Designing a nanobody against a Streptomyces nuclear transport factor 2 family protein

The target is a nuclear transport factor 2 family protein from Streptomyces: MQDIEEIRQLRARYTRYSDTHDWDNWRQLFVDDFVLEVEGQPRVSRDLPDRGRAQGIDAIVKASAELLDGVPTAHHVLLPEITITGPDTANGVWAVNDEIWFPTCHFKGWGHYHEKYLRTDDGWRIASTRVTRTRVEEHWL

The starting nanobody, numbered sequentially and not by an antibody scheme, is: QVQLVETGGGLVQPGGSLRLSCTASGFTISGKAMTWYRQAPGKQRELVAVIIESLGIINYTDSVRGRFTISRDNTKNMVYLQMNSLKPEDTAVYYCNVFGSSSWGQGTQVTVSS

Here is the predicted structure of the unmutated complex.
């Protein structure tokens, strides 16, 4: 019960730090070798791929800061299905609606985060996130 | 004061070339995605080029691909747009900006006319 609440708060901080562009605190939520996979990813140009994969929290933070500083975003993440799978491991599935207002494209996405969590000496951390989509809307400007 | 100042515009014949420069002051461009936009009379401002340093991505709108080249010099805090094979359709005020910013400089006028 305490572990599930800690994971809920970990994910809540992720959302708040990303939408407020607090990259220093955002990076602390992850393991160093964090893996991110995104279907229907927000993109700055329609010529870019609509899915991607990245590994390593330092590289992911650098790219996120470069693309999103000055860009309004809103992530609504809720209704978790969290499973403790061992003393130091857990999975979570979350519903997500995200909006990103690039100067080139206003993006709206609906889908799910599929996450793996690891308990470290400093608490729970996000080890991987895979984003799946049920709908994406792109308004190119 | 945070500022982006565009220079290098002018009047040029079709088929000609210009090099635009953008000088940033009050902040460093290092680690920031940098853009060129243009606005023709009576039209909306449109993205021309973007350079995203962390991803190694340079991308252009289709109408300028192969003719324009965006580049940057972080040590001089400058961004450039090399414009070759200019067409009358390229006539516009050109603006440099940080990707995501809603704060615009004066721009530099490019006029392509015979």
């Amino acid at each position: 019960m305490q572990d599930i609440e800690e994971i809920r708060q970990l994910r809540a901080r992720y959302t708040r730090y990303s939408d407020t562009h607090d990259w220093d605190n955002w990076r602390q939520l992850f393991v160093d070798d964090f893996v991110l996979e995104v279907e229907g990813q927000p993109r700055v140009s329609r010529d870019l791929p609509d899915r991607g994969r990245a590994q390593g929290i330092d590289a992911i933070v650098k790219a996120s800061a470069e693309l999103l500083d000055g860009v309004p975003t809103a992530h609504h993440v809720l209704l978790p299905e969290i499973t403790i799978t061992g003393p130091d491991t857990a999975n979570g599935v979350w519903a997500v609606n995200d909006e990103i207002w690039f100067p080139t494209c206003h993006f709206k996405g609906w889908g799910h985060y599929h996450e793996k969590y690891l308990r470290t000496d400093d608490g729970w951390r996000i080890a991987s996130t895979r984003v799946t989509r049920t709908r994406v809307e792109e308004h190119w400007l | 004061q945070v500022q982006l100042v565009e220079t290098g515009g002018g009047l040029v014949q079709p088929g000609g070339s210009l090099r635009l420069s953008c000088t940033a002051s009050g902040f460093t461009i290092s680690g920031k995605a940098m853009t060129w936009y243009r606005q023709a009379p009576g039209k909306q401002r449109e993205l021309v080029a973007v350079i995203i340093e962390s991803l190694g991505i340079i991308n252009y709108t289709d109408s300028v691909r192969g003719r324009f080249t965006i580049s940057r010099d972080n040590t001089k805090n400058m961004v450039y747009l090399q414009m070759n094979s200019l067409k009358p359709e390229d006539t516009a005020v050109y603006y440099c900006n940080v990707f995501g910013s809603s704060s615009w400089g004066q721009g530099t006028q490019v006029t392509v006319s015979s």

Every structure and binding outcome described here is a computational prediction, not a measurement.

What happens with A to L at position 33 and E to Q at position 53? The binder's A33, in CDR1, rests against target E66, while its E53, in CDR2, makes a backbone hydrogen bond to that residue despite their like charges. The result is a large predicted loss, with no reliable placement on the target. Removing a repulsion looks helpful on paper, so the old contacts do not explain this.

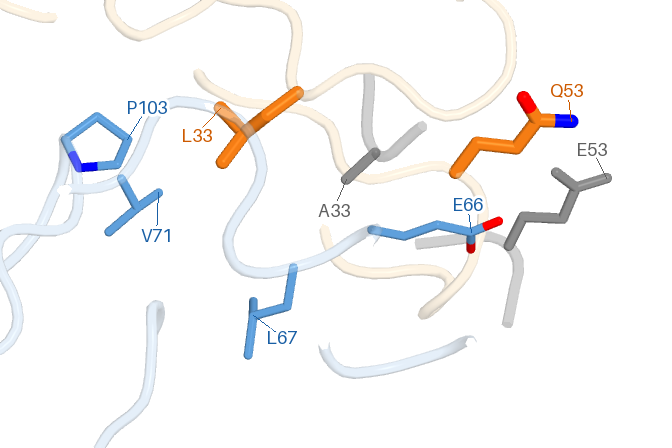
A to L at position 33 and E to Q at position 53 near target E66 and L67, with old side chains gray, new ones orange and target residues blue. Throughout, dashed lines are the polar contacts of just the one model drawn; only those that persist from model to model count as bonds in the text.

How does the starting design respond to A to V at position 33, beside target E66, and G to D at position 100, where CDR3 grazes target D69, G70, V71 and P103? It scores far below the running best and finds no convincing pose. The new carboxylate may repel target D69, although the valine could also be responsible.

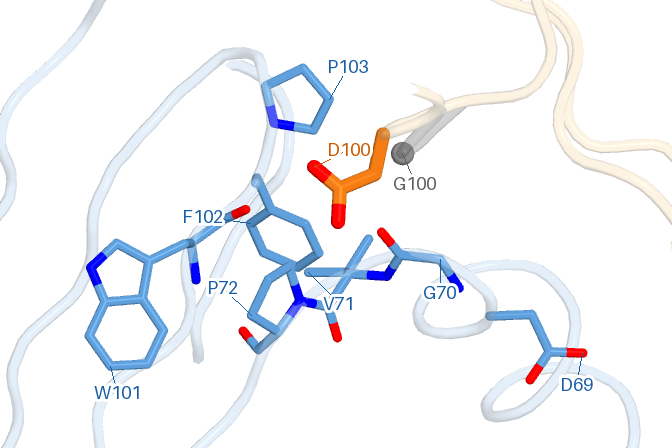
G to D at position 100, laid onto the earlier pose beside target D69, G70, V71 and P103.

What about A to I at position 33 with L to I at position 55? The alanine touches target E66, and the CDR2 leucine lies against the target's helical A63 and L67. This pair is predicted to diminish binding sharply, leaving the placement uncertain. Isoleucine branches close to the backbone, which may fit poorly against the helix at either position.

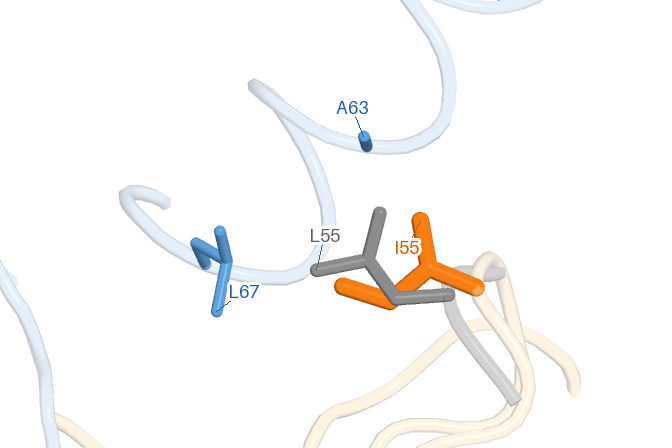
L to I at position 55, overlaid on the earlier pose with target A63 and L67.

What comes of G to S at position 100 and S to N at position 102, both in CDR3? The glycine only brushes the target loop around D69, and binder S102 has no lasting contact. The modelled interface improves, and this design becomes the running best. Binder S100 hydrogen bonds to the backbone of target D69 and sits against G70, while binder N102 remains free. The binder's F99 also reaches target T104, though its A33, L47 and I52 lose some packing. The new hydrogen bond is the likeliest cause, but neither replacement is tested alone.

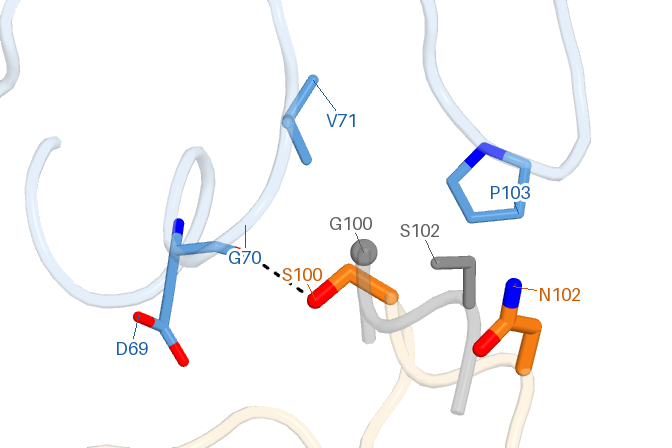
G to S at position 100 and S to N at position 102, with target D69, G70, V71 and P103.

Where do I to N at position 52 and S to Y at position 100 lead? Binder I52 leans on target E66, and S100 holds the bond to the target's D69 backbone. They bring a large predicted loss and no dependable pose. Tyrosine probably cannot put its hydroxyl where serine does, and asparagine takes hydrophobic surface from CDR2.

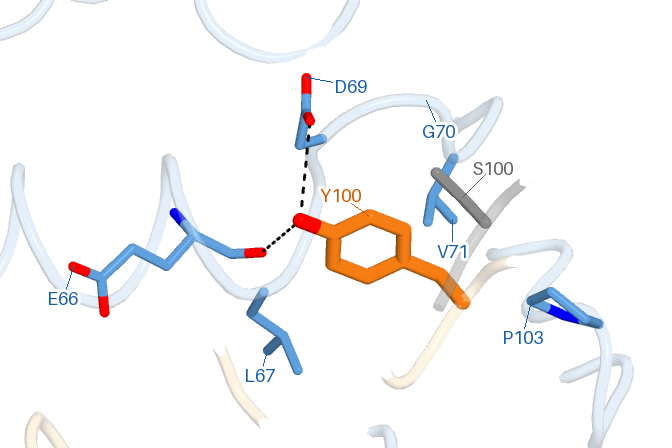
S to Y at position 100, with target D69, G70, V71 and P103.

How do S to F at position 54 and F to M at position 99 fare? Binder S54 nestles against target K62 and A63 and hydrogen bonds to E66, while binder F99 lies against target V44, F102, P103 and T104. The design scores far below the running best and cannot be placed with confidence. Plausibly, a ring is too bulky at position 54, or flexible methionine is a poor substitute for the flat ring at 99.

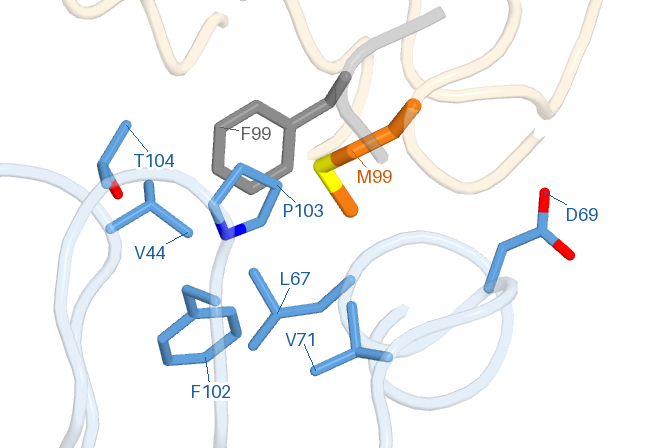
F to M at position 99, among target V44, F102, P103 and T104.

What if the replacements are S to T at position 54 and N to S at position 59? The serine meets target K62, A63 and E66, and the asparagine hydrogen bonds to target S45 and touches L48. Predicted binding is about level, so the running best stays. Binder T54 keeps the bonds to target E66, and binder S59 bonds to both S45 and D47 on the target. Small polar side chains seem able to do much the same jobs here.

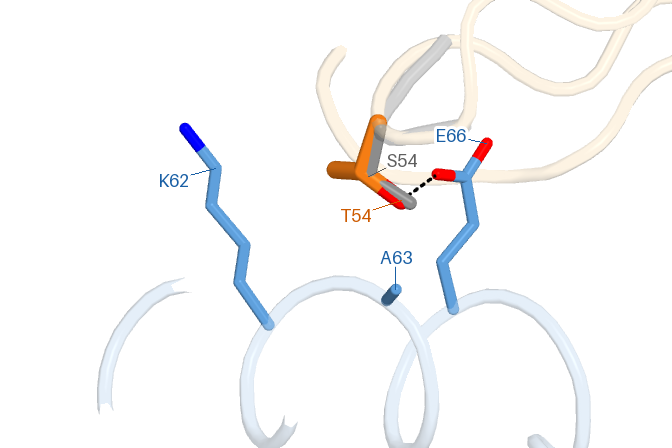
S to T at position 54, beside target K62, A63 and E66.

What follows from A to L at position 33 with I to R at position 58? In the running best the alanine only skims target E66, and the CDR2 isoleucine has no stable contact. The predicted gain is large, and this design becomes the running best. Binder L33 packs against target L67, and binder I52 shifts from E66 to L67 too, while binder I57 loosens its contact with target L48. Binder R58 makes no steady contact. A hydrophobic cluster around target L67 is a reasonable explanation, yet the same leucine was in the first design tried, so its companions evidently matter and arginine may contribute.

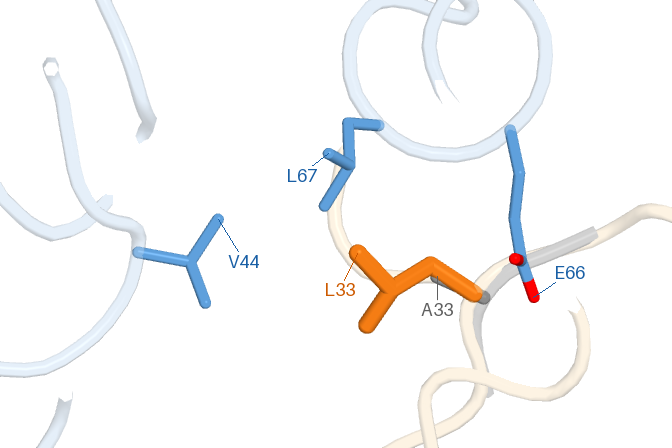
A to L at position 33, with target V44, E66 and L67.

What is the effect of I to E at position 51 and F to H at position 99? The isoleucine hardly reaches target E66, whereas the phenylalanine covers target V44 and F102 through T104. The modelled interface deteriorates greatly. Binder H99 keeps much of that packing, adds target V71 and bonds to the L67 backbone, but loses T104, and binder N59 loses its bond to target S45. Binder E51 stays marginal. Burying a more polar ring, or putting a charge in place of isoleucine, may cost more than the new bond returns.

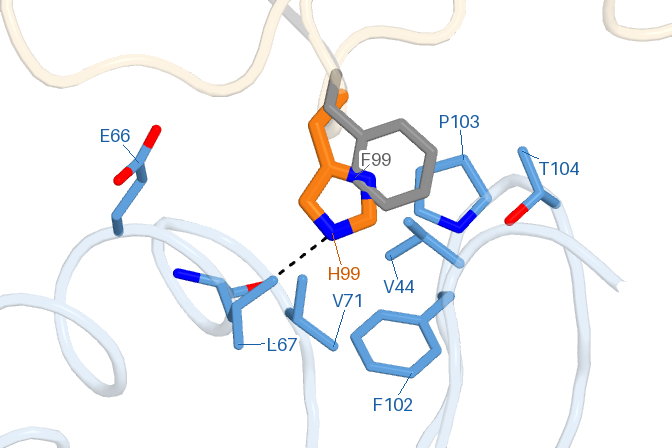
F to H at position 99, with target V44, L67, V71, F102 and P103.

How about I to L at position 57, at the edge of target L48, and F to I at position 99, on the patch around target F102? This design falls far below the running best. Binder L57 still only grazes target L48, and I99 packs against target P103 alone, giving up V44, F102 and T104. Being hydrophobic is apparently not enough at position 99 without the ring's breadth.

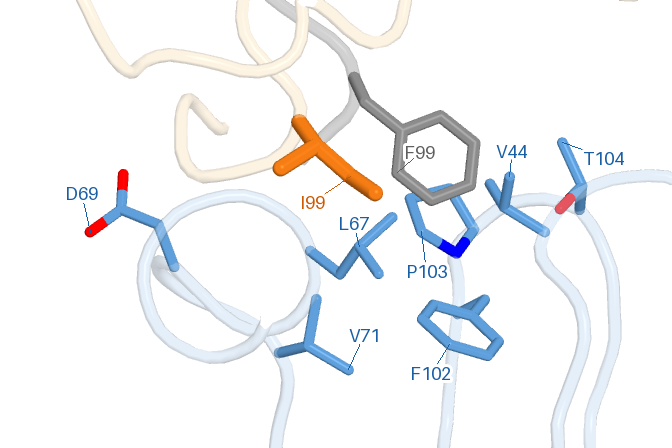
F to I at position 99, facing target V44, F102, P103 and T104.

What do E to Q at position 53 and S to G at position 100 do? The glutamate has its backbone bond to the like-charged target E66, and the serine engages target D69 and G70. Together they are predicted to diminish binding greatly, and no trustworthy pose emerges. Glycine lacks the hydroxyl, which fits a role for serine, but glutamine at position 53 has now appeared in two large losses and may share the blame.

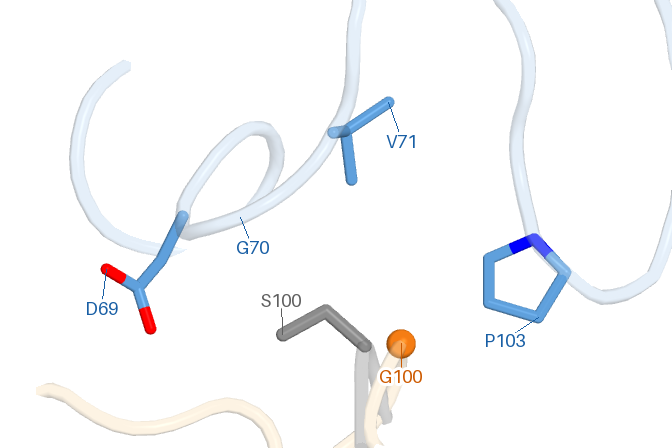
S to G at position 100, laid onto the earlier pose near target D69 and G70.

How does the target helix receive S to E at position 54 and L to M at position 55? Both original residues touch target A63, and the serine also meets K62 and bonds to E66. A large predicted loss follows, with the binder's position unresolved. Although glutamate could in principle pair with target K62, it may crowd the helix and repel E66.

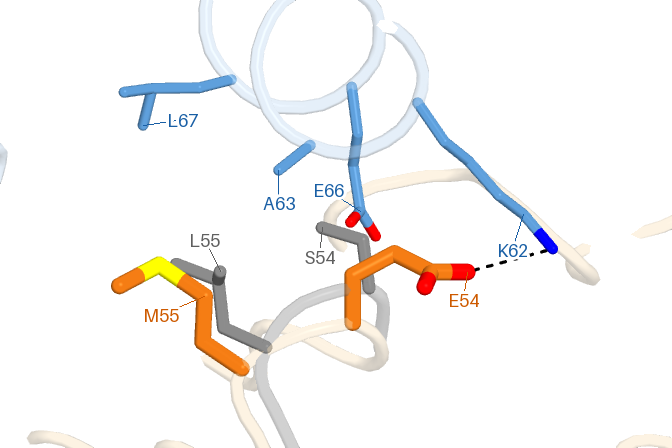
S to E at position 54 and L to M at position 55, with target K62, A63, E66 and L67.

What happens with two tyrosines, E to Y at position 53 and N to Y at position 59? The glutamate makes a backbone bond to target E66, and the asparagine bonds to target S45 while resting on D47 and L48. The design scores far below the running best, without a settled pose. Since serine was tolerated at position 59, a large ring may overfill the space beside this target loop, though the effect of position 53 cannot be separated.

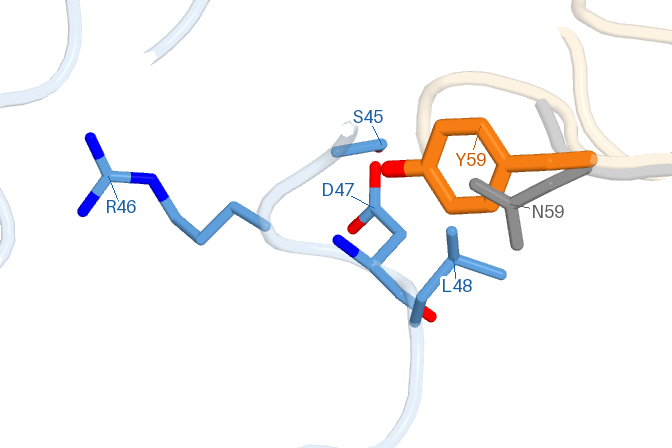
N to Y at position 59, overlaid on the earlier pose by target S45, R46, D47 and L48.

What results from I to T at position 52 and I to V at position 57? The first isoleucine presses on target L67, and the second lightly touches target L48. The predicted loss is large, and the model offers no firm placement. Smaller, more polar threonine probably weakens the cluster around target L67, although trimming position 57 may add to the harm.

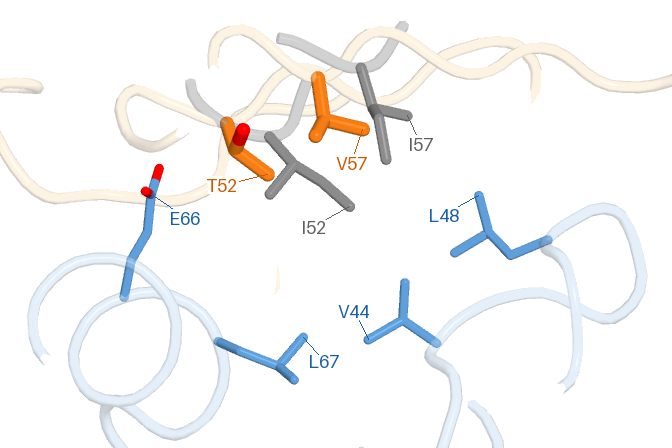
I to T at position 52 and I to V at position 57, with target V44, L48, E66 and L67.

How do I to F at position 51 and L to R at position 55 turn out? Binder I51 scarcely meets target E66, while binder L55 rests on target A63. The modelled interface deteriorates markedly. The binder's F51 gains no real contact, its R55 only brushes target A63, and its I52 comes away from target L67. A long, charged side chain appears ill suited to this nonpolar face of the helix, and the added ring might also disturb CDR2.

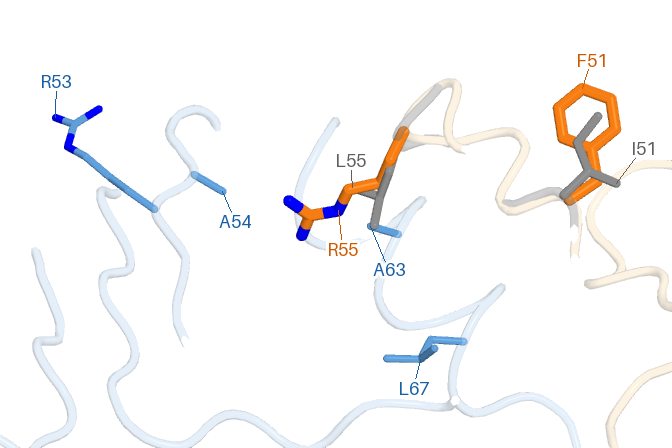
L to R at position 55 and I to F at position 51, with target R53, A54, A63 and L67.

What about L to Y at position 33 and V to I at position 98? The leucine sits on target L67, and the CDR3 valine just reaches target D69. The pair is predicted to diminish binding substantially, and the pose shifts. Binder Y33 touches target V44, L67, V71 and P103 and bonds to the L67 backbone, and binder N59 and F99 gain packing, while I98 has no steady contact. However, binder I52 leaves target L67, and binder E53 loses its backbone bond to E66. Tyrosine seems to win its contacts by displacing CDR2 from the helix.

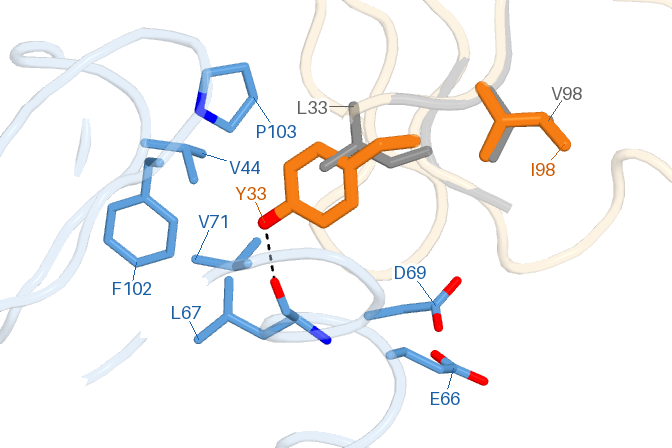
L to Y at position 33 and V to I at position 98, with the old binder laid onto the new pose near target V44, L67, V71 and P103.

What comes of F to R at position 99 and S to T at position 100? The ring covers target V44 and F102 through T104, and the serine holds target D69 and G70. The design scores far below the running best and has no credible pose. Arginine would bring charge onto a largely nonpolar patch, the likelier problem, though threonine's extra methyl may also crowd the loop.

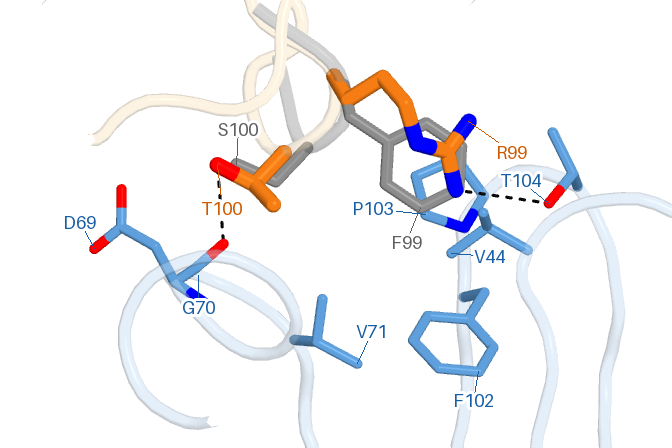
F to R at position 99 and S to T at position 100, with target V44, D69, G70, F102 and P103.

The best design overall scores far above the start and has a confidently predicted interface. It carries A to L at position 33, I to R at position 58, G to S at position 100 and S to N at position 102: QVQLVETGGGLVQPGGSLRLSCTASGFTISGKLMTWYRQAPGKQRELVAVIIESLGIRNYTDSVRGRFTISRDNTKNMVYLQMNSLKPEDTAVYYCNVFSSNSWGQGTQVTVSS

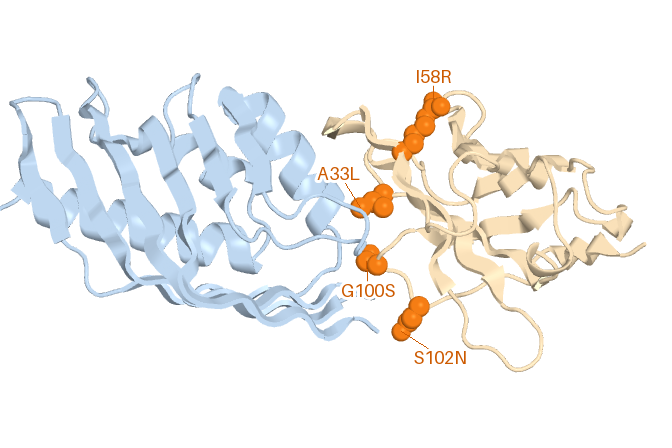
The whole final complex, with the target pale blue, the binder pale orange and side chains that differ from the start as orange spheres.

The predictions favor hydrophobic cover in two places. Phenylalanine at binder position 99 spans target V44, F102, P103 and T104, while leucine at 33, isoleucine at 52 and leucine at 55 cover the target's helical L67 and A63.

Around these, they favor small hydrogen-bonding side chains: serine or threonine at 54 for target E66, asparagine or serine at 59 for target S45, and serine at 100 for the backbone of target D69. Binder K32 and R65 add salt bridges to target D69 and D47, respectively, and binder E53 is best retained despite its like-charged neighbor.

The predictions disfavor charge on the nonpolar patches, bulky residues at the small polar positions, and new contacts that cost CDR2 its hold on the helix. Because the replacements all come in pairs, each preference at a single position remains an inference.